# A minibinder on the helix and strand edge of a DUF4136 protein

The surface covered by this binder had three parts: an acidic loop bearing an exposed leucine, a helix that mixed charged and nonpolar side chains, and a β-strand with an open edge. It belonged to a DUF4136 domain-containing protein from Gemmatimonadota, and the binder was a miniprotein of 67 residues.

Target sequence: MYLRAARGFVPILVLLAFACSYQTDEQMRQSQNFAVFNQSPNRVVEALTSVLVDRDALSADLVPELRTSLIDAFSARQEARLNSESVSLGREELARLVPDEFRRFIGDEGGRYVLELSLEPAPDGGLRLTVTPTIIATVRGGEGPLGGRPLPSNGTLESTILEALSRRLGG

Starting binder: SITAAEYARRLDERYTAAARPDLEVRVKVVIPPHDPDTVIVNADVTSRKDGKERSFSLSVRFPRPRQ

Predicted structure:
Amino acid sequence: MYLRAARGFVPILVLLAFACSYQTDEQMRQSQNFAVFNQSPNRVVEALTSVLVDRDALSADLVPELRTSLIDAFSARQEARLNSESVSLGREELARLVPDEFRRFIGDEGGRYVLELSLEPAPDGGLRLTVTPTIIATVRGGEGPLGGRPLPSNGTLESTILEALSRRLGG
Amino acid sequence: SITAAEYARRLDERYTAAARPDLEVRVKVVIPPHDPDTVIVNADVTSRKDGKERSFSLSVRFPRPRQ
């Protein structure tokens, strides 16, 4: 019976279903967290690092090292996955990133997000970028790397990042 | 196309050659437990400068060579 072998997918399916079931009707228009860009890897990496620096998700001081590492990966036709800096947000800014029913879990201290950015070659020769945020509301006494309550994304952060990248690439 | 070992070697050489005393770099090659046909090169890069610590984490996936 291979249905028992699918238990390893339950945490992933629960997370995806959780995100889907908390999307609003307006968030359904933003159902994708990825885009394909047809510009050169150099252009895409330059635009991506610029977007991340503008959002304080990457230090400008680290851009040269990251840029070269990403370009080498794409020259080798490999998937690269980047985890950004933590970006702190106030309550109102964080609330715009989560479904309405989760806004009550955001205190006056706000929270933060971290971006996981996956870049991989697309079948048609472009680059696919997938944006996966981790959104965390600060909780009193919640110390440590993730200290706080994880919240689902409503898709706004993903679309904002992808649109900013598209604008920089003229796309 | 390059192998995971060659990619990891290039990262280590590049970060060492950057002559950045503020940088701490850790490069390692791992086989993920849930995908044994894959090799991942992980690079954790941290800059400590002007009293600030800034970092990024990069993972690049390669197919695992057959034994």
């Amino acid at each position: 019976m291979y249905l028992r072998a699918a238990r390893g997918f339950v945490p992933i399916l629960v997370l995806l279903a959780f995100a889907c079931s908390y999307q609003t009707d307006e968030q359904m228009r933003q159902s994708q967290n990825f885009a394909v860009f047809n510009q050169s890897p150099n252009r895409v990496v330059e635009a991506l690092t610029s977007v991340l620096v503008d959002r304080d998700a990457l230090s400008a001081d680290l851009v040269p090292e990251l840029r070269t590492s990403l370009i080498d990966a794409f020259s080798a036709r490999q998937e690269a996955r980047l985890n950004s800096e933590s970006v702190s947000l106030g309550r109102e800014e964080l609330a715009r990133l989560v479904p309405d029913e989760f806004r009550r879990f955001i205190g006056d201290e706000g929270g933060r997000y971290v971006l996981e950015l996956s870049l991989e070659p697309a079948p048609d020769g472009g680059l696919r970028l997938t944006v996966t945020p981790t959104i965390i509301a600060t909780v009193r006494g919640g110390e440590g790397p993730l200290g706080g309550r994880p919240l689902p994304s409503n898709g706004t952060l993903e679309s904002t990042i992808l649109e900013a990248l598209s604008r920089r690439l003229g796309g | 196309s390059i192998t995971a070992a060659e990619y990891a070697r290039r990262l280590d050489e590049r970060y060492t050659a950057a002559a950045r005393p503020d940088l701490e770099v850790r490069v390692k090659v791992v086989i993920p437990p849930h995908d044994p046909d894959t090799v991942i090169v992980n690079a954790d890069v941290t800059s400590r400068k002007d009293g600030k610590e800034r970092s990024f984490s990069l993972s690049v996936r390669f197919p695992r060579p057959r034994q």

The binder laid its first helix along target residues Glu65 to Ala73 and paired its third strand with target Glu79 to Asn83. Target Asp61 and Leu62 lay at one end of the site. Each variant made one replacement in the working design, the best sequence up to that point, and was compared with it. All structures and binding changes were computed, and none was checked by experiment.

## The binder's first helix and the loop after it

The first variant changed binder Arg20 to Lys. This loop arginine had formed salt bridges with target Asp61 and Glu65 and a hydrogen bond to the Asp61 backbone. Predicted affinity increased, and Lys20 entered the working design. The lysine kept the backbone bond and the Glu65 bridge, and rested against target Asp61 and Leu62. Its slimmer tip may have fitted this corner better while preserving a positive charge among the acids.

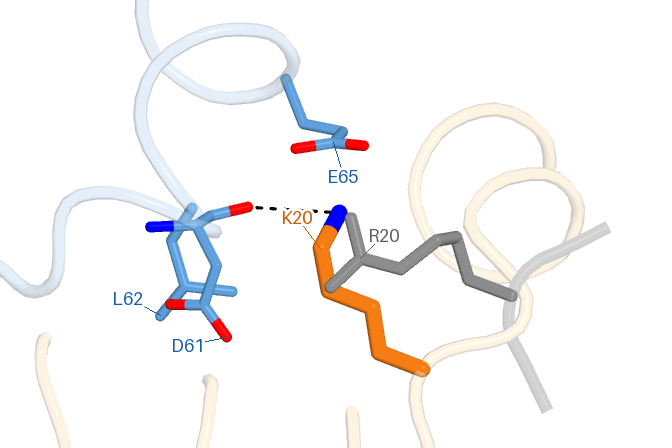
Binder Arg20 to Lys beside target Asp61, Leu62 and Glu65, with the old side chain in gray, the new one in orange and target residues in blue. Here and below, any dashes link polar atoms that lie close in one sampled model; the text follows the consensus of the predictions, so the two can differ.

In the helix, binder Arg10, which made a salt bridge with target Asp72, was changed to Tyr. The result was a large predicted loss, and the variant was dropped. The complex could not be modelled with confidence, so there were no reliable new contacts to read. The missing charge or the bulk of a rigid ring could have been responsible.

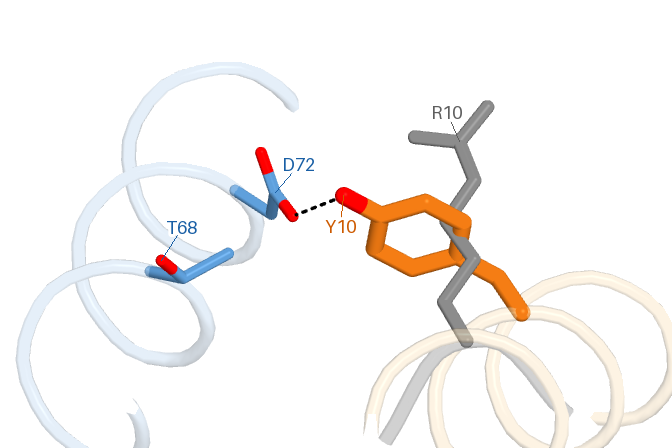
Binder Arg10 to Tyr, with target Thr68 and Asp72.

Binder Arg10 to Met altered the same partner of target Asp72. This replacement was predicted to be tolerated, though with no gain Arg10 stayed. Methionine lay against Asp72 without any ionic pairing. The salt bridge therefore looked dispensable, making the shape of tyrosine the likelier problem.

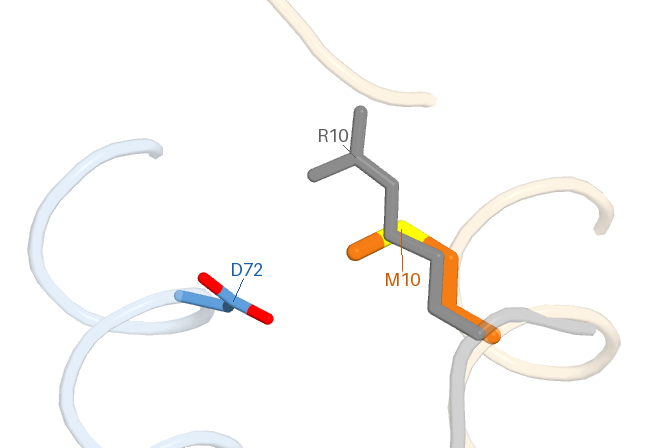
Binder Arg10 to Met, with target Asp72.

Further along the helix came binder Tyr15 to Phe. In the working design, the tyrosine leaned on target Glu65. The variant outperformed in silico, and Phe15 was carried forward. The ring now touched target Leu62 and Leu66 as well as Glu65, and binder Leu58 also reached target Leu66. Burying a hydroxyl is costly without a hydrogen-bond partner, so removing it probably let the ring settle among the leucines.

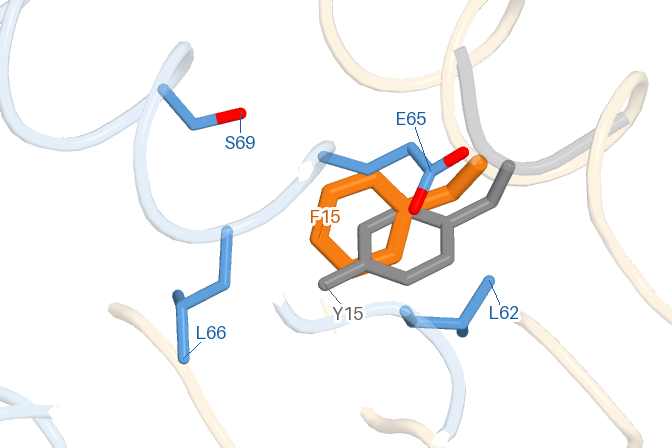
Binder Tyr15 to Phe, with target Leu62, Glu65, Leu66 and Ser69.

## The binder's sheet and the loop leading into it

Binder His34 to Gly removed a first-strand side chain that had no consistent contact with the target. Predicted affinity held level, and His34 was retained. Glycine made no contact either, as expected for a position away from the interface.

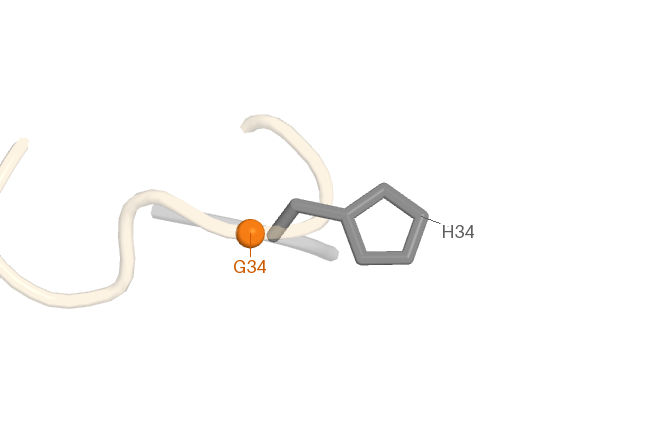
Binder His34 to Gly, with no target residue near enough to draw.

Binder Leu23 to Ala shortened a loop residue that sat against target Leu62. The replacement was predicted to be neutral and was not adopted. Alanine fell short of the target, and binder Val45 also lost touch with Leu62. These contacts seemed to add little, perhaps because binder Phe15 and Phe56 already covered that leucine.

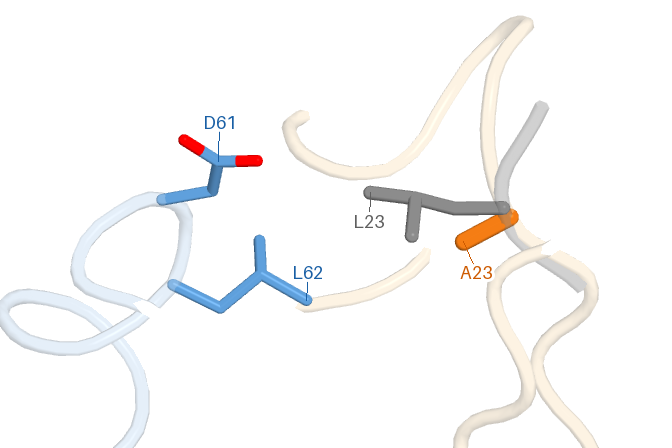
Binder Leu23 to Ala, with target Asp61 and Leu62.

On the third strand, binder Ser59, whose backbone was hydrogen-bonded to that of target Arg81, was changed to Trp. There was neither a predicted gain nor a loss, so serine remained. Tryptophan preserved the backbone pairing and lay against Arg81, while binder Val60 lost target Ala80, and the links from binder Arg10 and the Ser57 side chain disappeared. Aromatic rings often stack well on arginine, but any benefit here may have been offset.

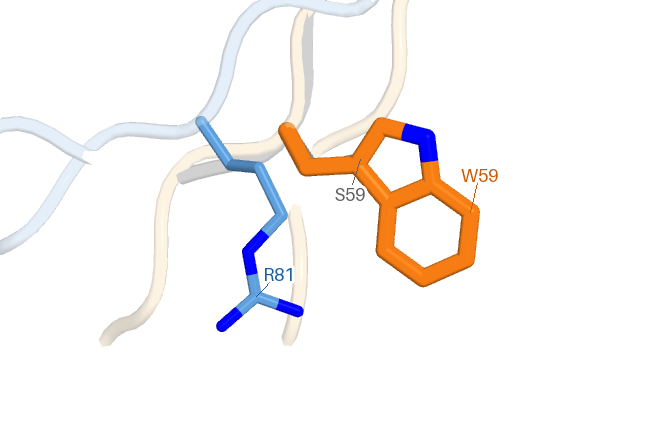
Binder Ser59 to Trp, with target Arg81.

Binder Lys28 to Glu reversed a charge on the first strand, at a position with no lasting target contact. It was predicted to be tolerated, and the working design kept Lys28. Glutamate found no steady partner either. Binder Arg10 lost its bridge to target Asp72 in this model, another hint that the bridge mattered little.

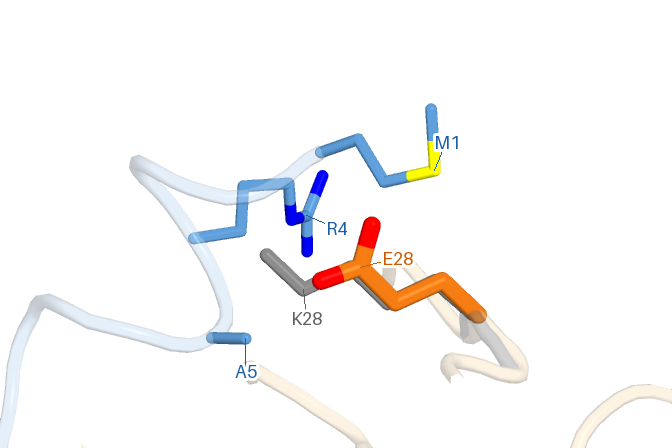
Binder Lys28 to Glu, with the old binder laid onto the new pose and target Met1, Arg4 and Ala5 drawn.

Binder Pro32 to Arg changed another first-strand residue that did not engage the target. The replacement was predicted to be advantageous and joined the working design. Arg32 had no regular target contact of its own. Elsewhere, binder Val25 took over from Leu23 and Val45 against target Leu62, binder Arg54 and Val60 met target Ser59 and Gln78 respectively, and binder Phe56 left target Ser84. Removing a proline may have relaxed the sheet, but the contacts did not explain the gain.

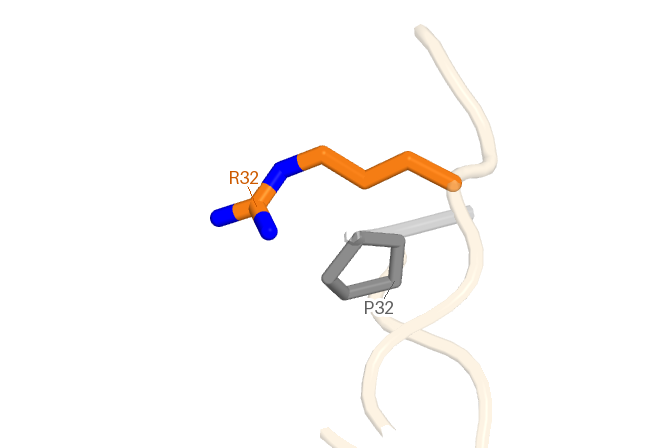
Binder Pro32 to Arg, with the old binder laid onto the new pose and no target residue near enough to draw.

## The target's helix face and adjoining loop

Binder Arg10, still bridged to target Asp72, was next changed to Ser. Predicted affinity was essentially unchanged, and arginine stayed. Serine made no steady contact with the target. With both Ser and Met accepted, this position apparently needed neither charge nor length, and the tyrosine result more likely reflected a poorly accommodated ring.

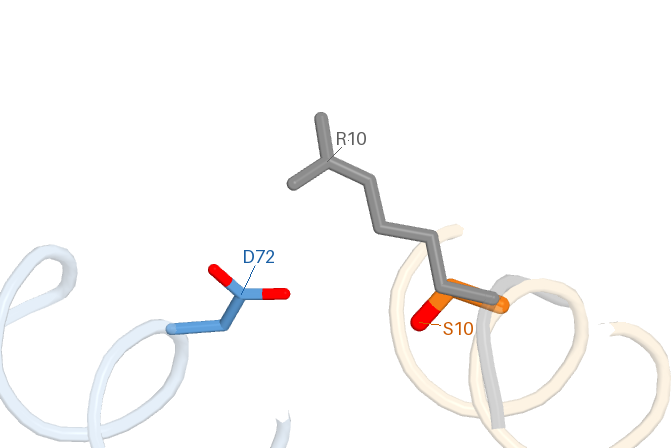
Binder Arg10 to Ser, with target Asp72.

Binder Tyr7 to Met replaced a helix residue that hydrogen-bonded to the backbone of target Ser69 and rested on Asp72 and Ala73. The variant matched the working design in silico and was set aside. Methionine gave up the hydrogen bond but still covered Asp72 and Ala73. Filling this shallow patch seemed to count for more than the hydroxyl did.

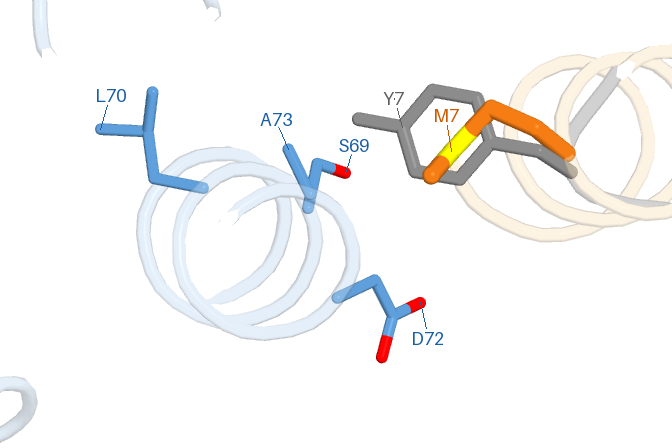
Binder Tyr7 to Met, with target Ser69, Leu70, Asp72 and Ala73.

In the loop, binder Leu23, which by now lay against target Asp61, was changed to His. This was predicted to be tolerated, without a gain that would carry it forward. Histidine touched both target Asp61 and Leu62. Since fewer contacts with Ala and more with His gave similar results, the position was probably a permissive edge of the site.

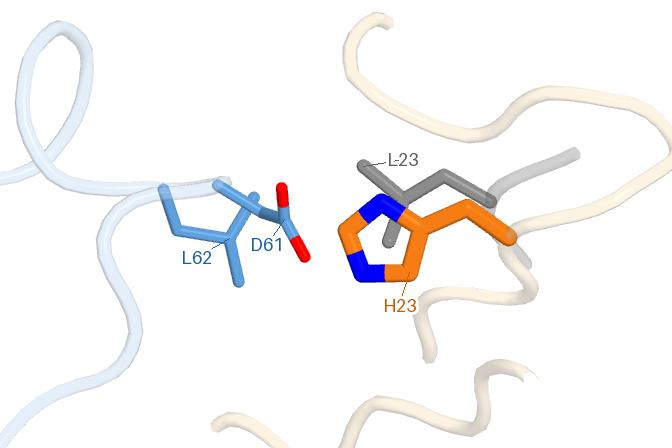
Binder Leu23 to His, with target Asp61 and Leu62.

Binder Arg14 to Gln altered a helix residue that lay across target Glu65 and Thr68, hydrogen-bonded to Ser69 and formed a salt bridge with Asp72. Predicted affinity decreased, so Arg14 was kept. Glutamine held on to Thr68 and Ser69 but lost both acidic partners. A long, positive side chain can span the stretch between Glu65 and Asp72, which the shorter, neutral amide presumably could not do.

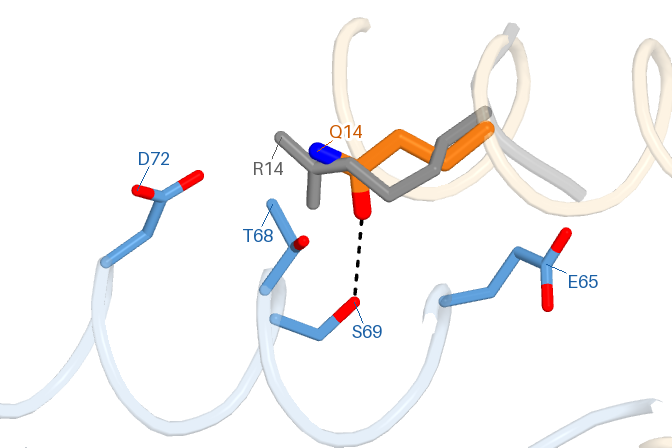
Binder Arg14 to Gln, with target Glu65, Thr68, Ser69 and Asp72.

One turn earlier in the helix, binder Leu11 only grazed target Ser69, and it was changed to Asp. The replacement was predicted to be severely damaging and was discarded. Aspartate had no stable target contact, while binder Phe15 and Val25 came away from target Leu62, and binder Leu23 from Asp61. Leu11 may have braced the helix within the binder's own core. A negative charge there could have disturbed that packing and been repelled by the acidic target helix.

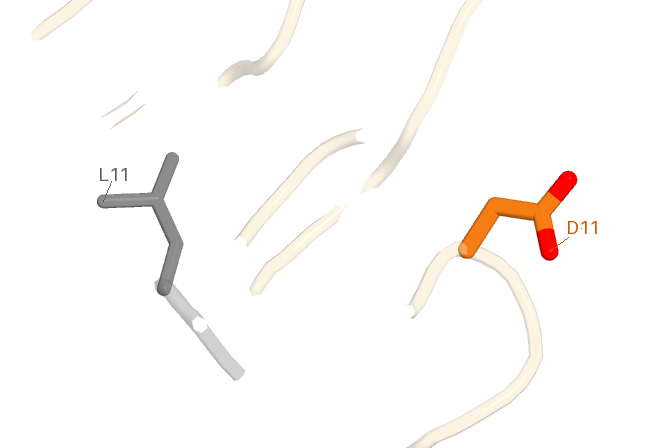
Binder Leu11 to Asp, with the old binder laid onto the new pose and no target residue near enough to draw.

## The paired strands and the rim

Binder Phe62 to Tyr added a hydroxyl to a third-strand ring that rested on target Gln78. Predicted affinity stayed about the same, and Phe62 remained. Tyrosine kept the Gln78 contact. Unlike the ring at binder position 15, this one probably had enough exposure to water for a hydroxyl to make little difference.

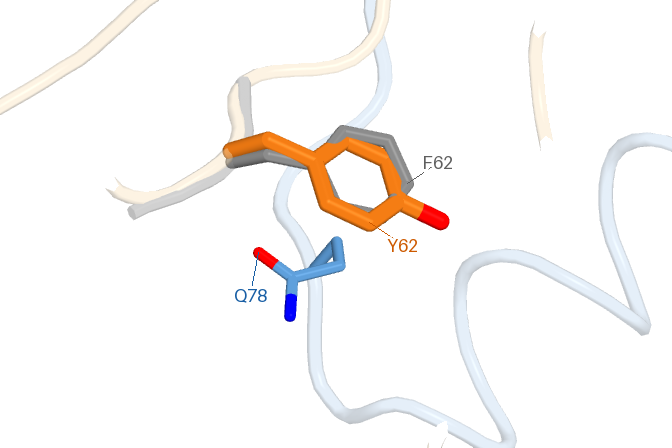
Binder Phe62 to Tyr, with target Gln78.

Binder Leu58 to Val shortened a third-strand side chain that lightly brushed target Leu66, Ser69, Leu70, Ala80 and Arg81. The variant underperformed in silico and was not kept. Valine settled against target Leu66, and the binder's contacts around target Leu62 rearranged. Although valine suits β-strands, leucine's extra reach may have filled the space between the target's helix and strand more completely.

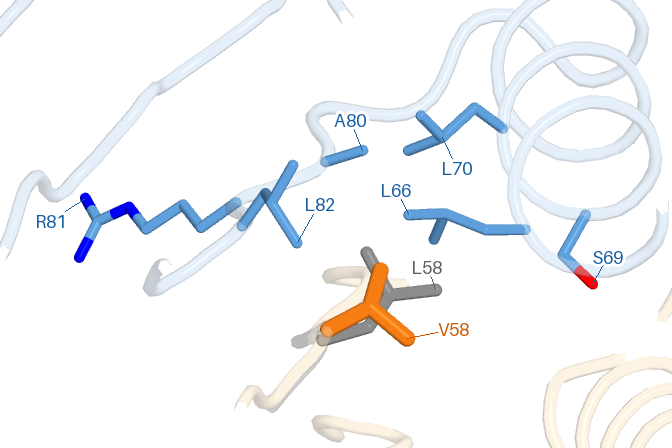
Binder Leu58 to Val, with target Leu66, Ser69, Leu70, Ala80, Arg81 and Leu82.

Its neighbour, binder Ser57, was changed to Asn. The serine had bonded to target Asn83 both backbone to backbone and through a further hydrogen bond. The replacement was predicted to be neutral, leaving Ser57 in place. Asparagine retained only the backbone pairing, which suggested that the main chain did most of the work here.

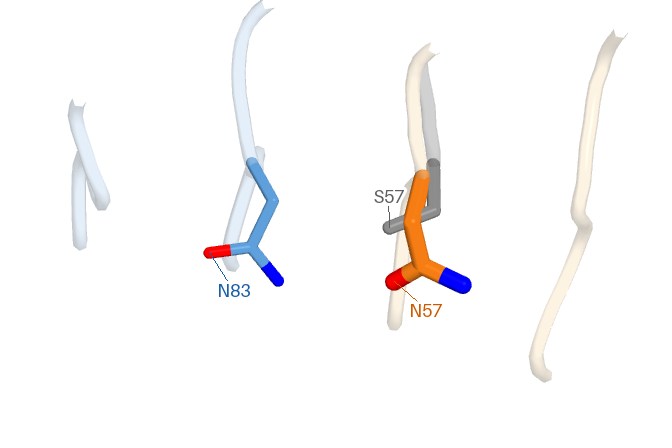
Binder Ser57 to Asn, with target Asn83.

Near the N-terminus, binder Ile2 to Val trimmed a loop residue in faint contact with target Ala76. No predicted gain or loss emerged, and Ile2 stayed. Valine made no consistent contact, so this glancing touch at the rim was probably worth little.

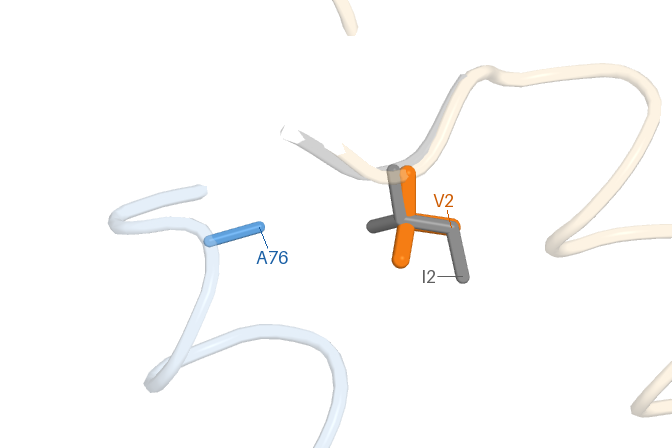
Binder Ile2 to Val, with target Ala76.

Binder Pro63 to Val changed a third-strand residue that just skimmed target Gln78. It was predicted to be tolerated but offered no advantage, and proline was retained. Valine touched Gln78 just as lightly. Binder Arg61 no longer sat close to the like-charged target Arg81, though this brought no evident benefit.

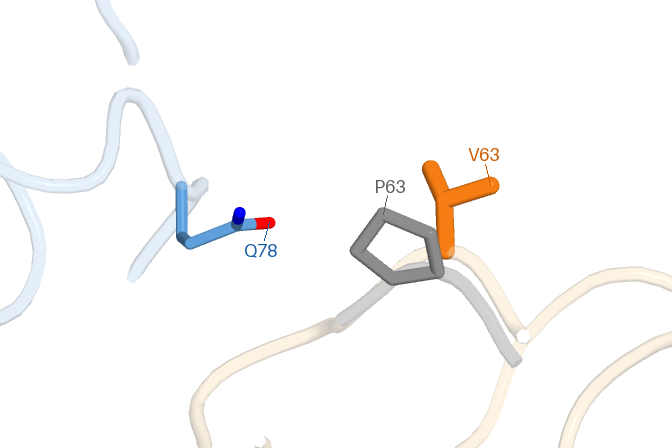
Binder Pro63 to Val, with target Gln78.

## The whole interface

The best design carried Arg20 to Lys, Tyr15 to Phe and Pro32 to Arg. Together they gave a large predicted gain over the starting binder, with a confidently modelled interface. Of the three, only Phe15 held steady target contacts in the final model.

Final binder: SITAAEYARRLDERFTAAAKPDLEVRVKVVIRPHDPDTVIVNADVTSRKDGKERSFSLSVRFPRPRQ

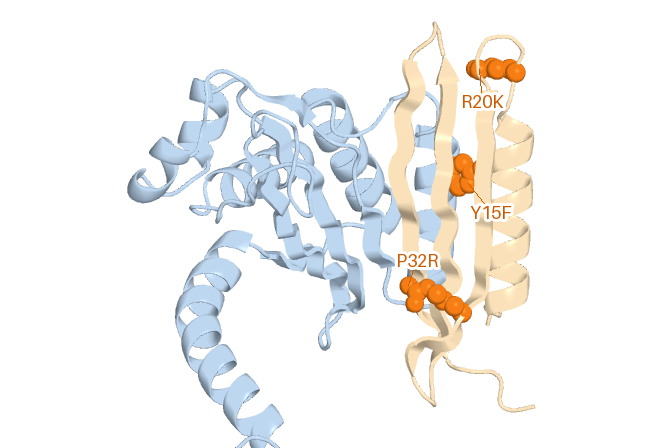
The final complex, with the target in pale blue, the binder in pale orange and the side chains that differ from the start as orange spheres.

On this target, the predictions favored nonpolar cover for Leu62 and Leu66, supplied by binder Phe15 and Phe56, with the longer Leu preferred to Val at binder position 58. Along the acidic helix they favored a long, positive side chain at binder position 14, reaching target Glu65 and Asp72. Either Tyr or Met served at position 7, over target Ala73. Binder Lys49 and Arg54 paired with acids in the target's loops, although neither was varied. Lys was preferred to Arg at position 20, and Arg to Pro at position 32, the latter for unclear reasons.

At the strand edge, the models relied on backbone pairing of binder positions 57, 59 and 61 with target Asn83, Arg81 and Glu79, and allowed different side chains at 57 and 59. The rim was similarly forgiving. The predictions argued most strongly against Asp in place of binder Leu11 and Tyr at position 10, and also against Gln at 14, Val at 58 and a hydroxyl on the ring at 15.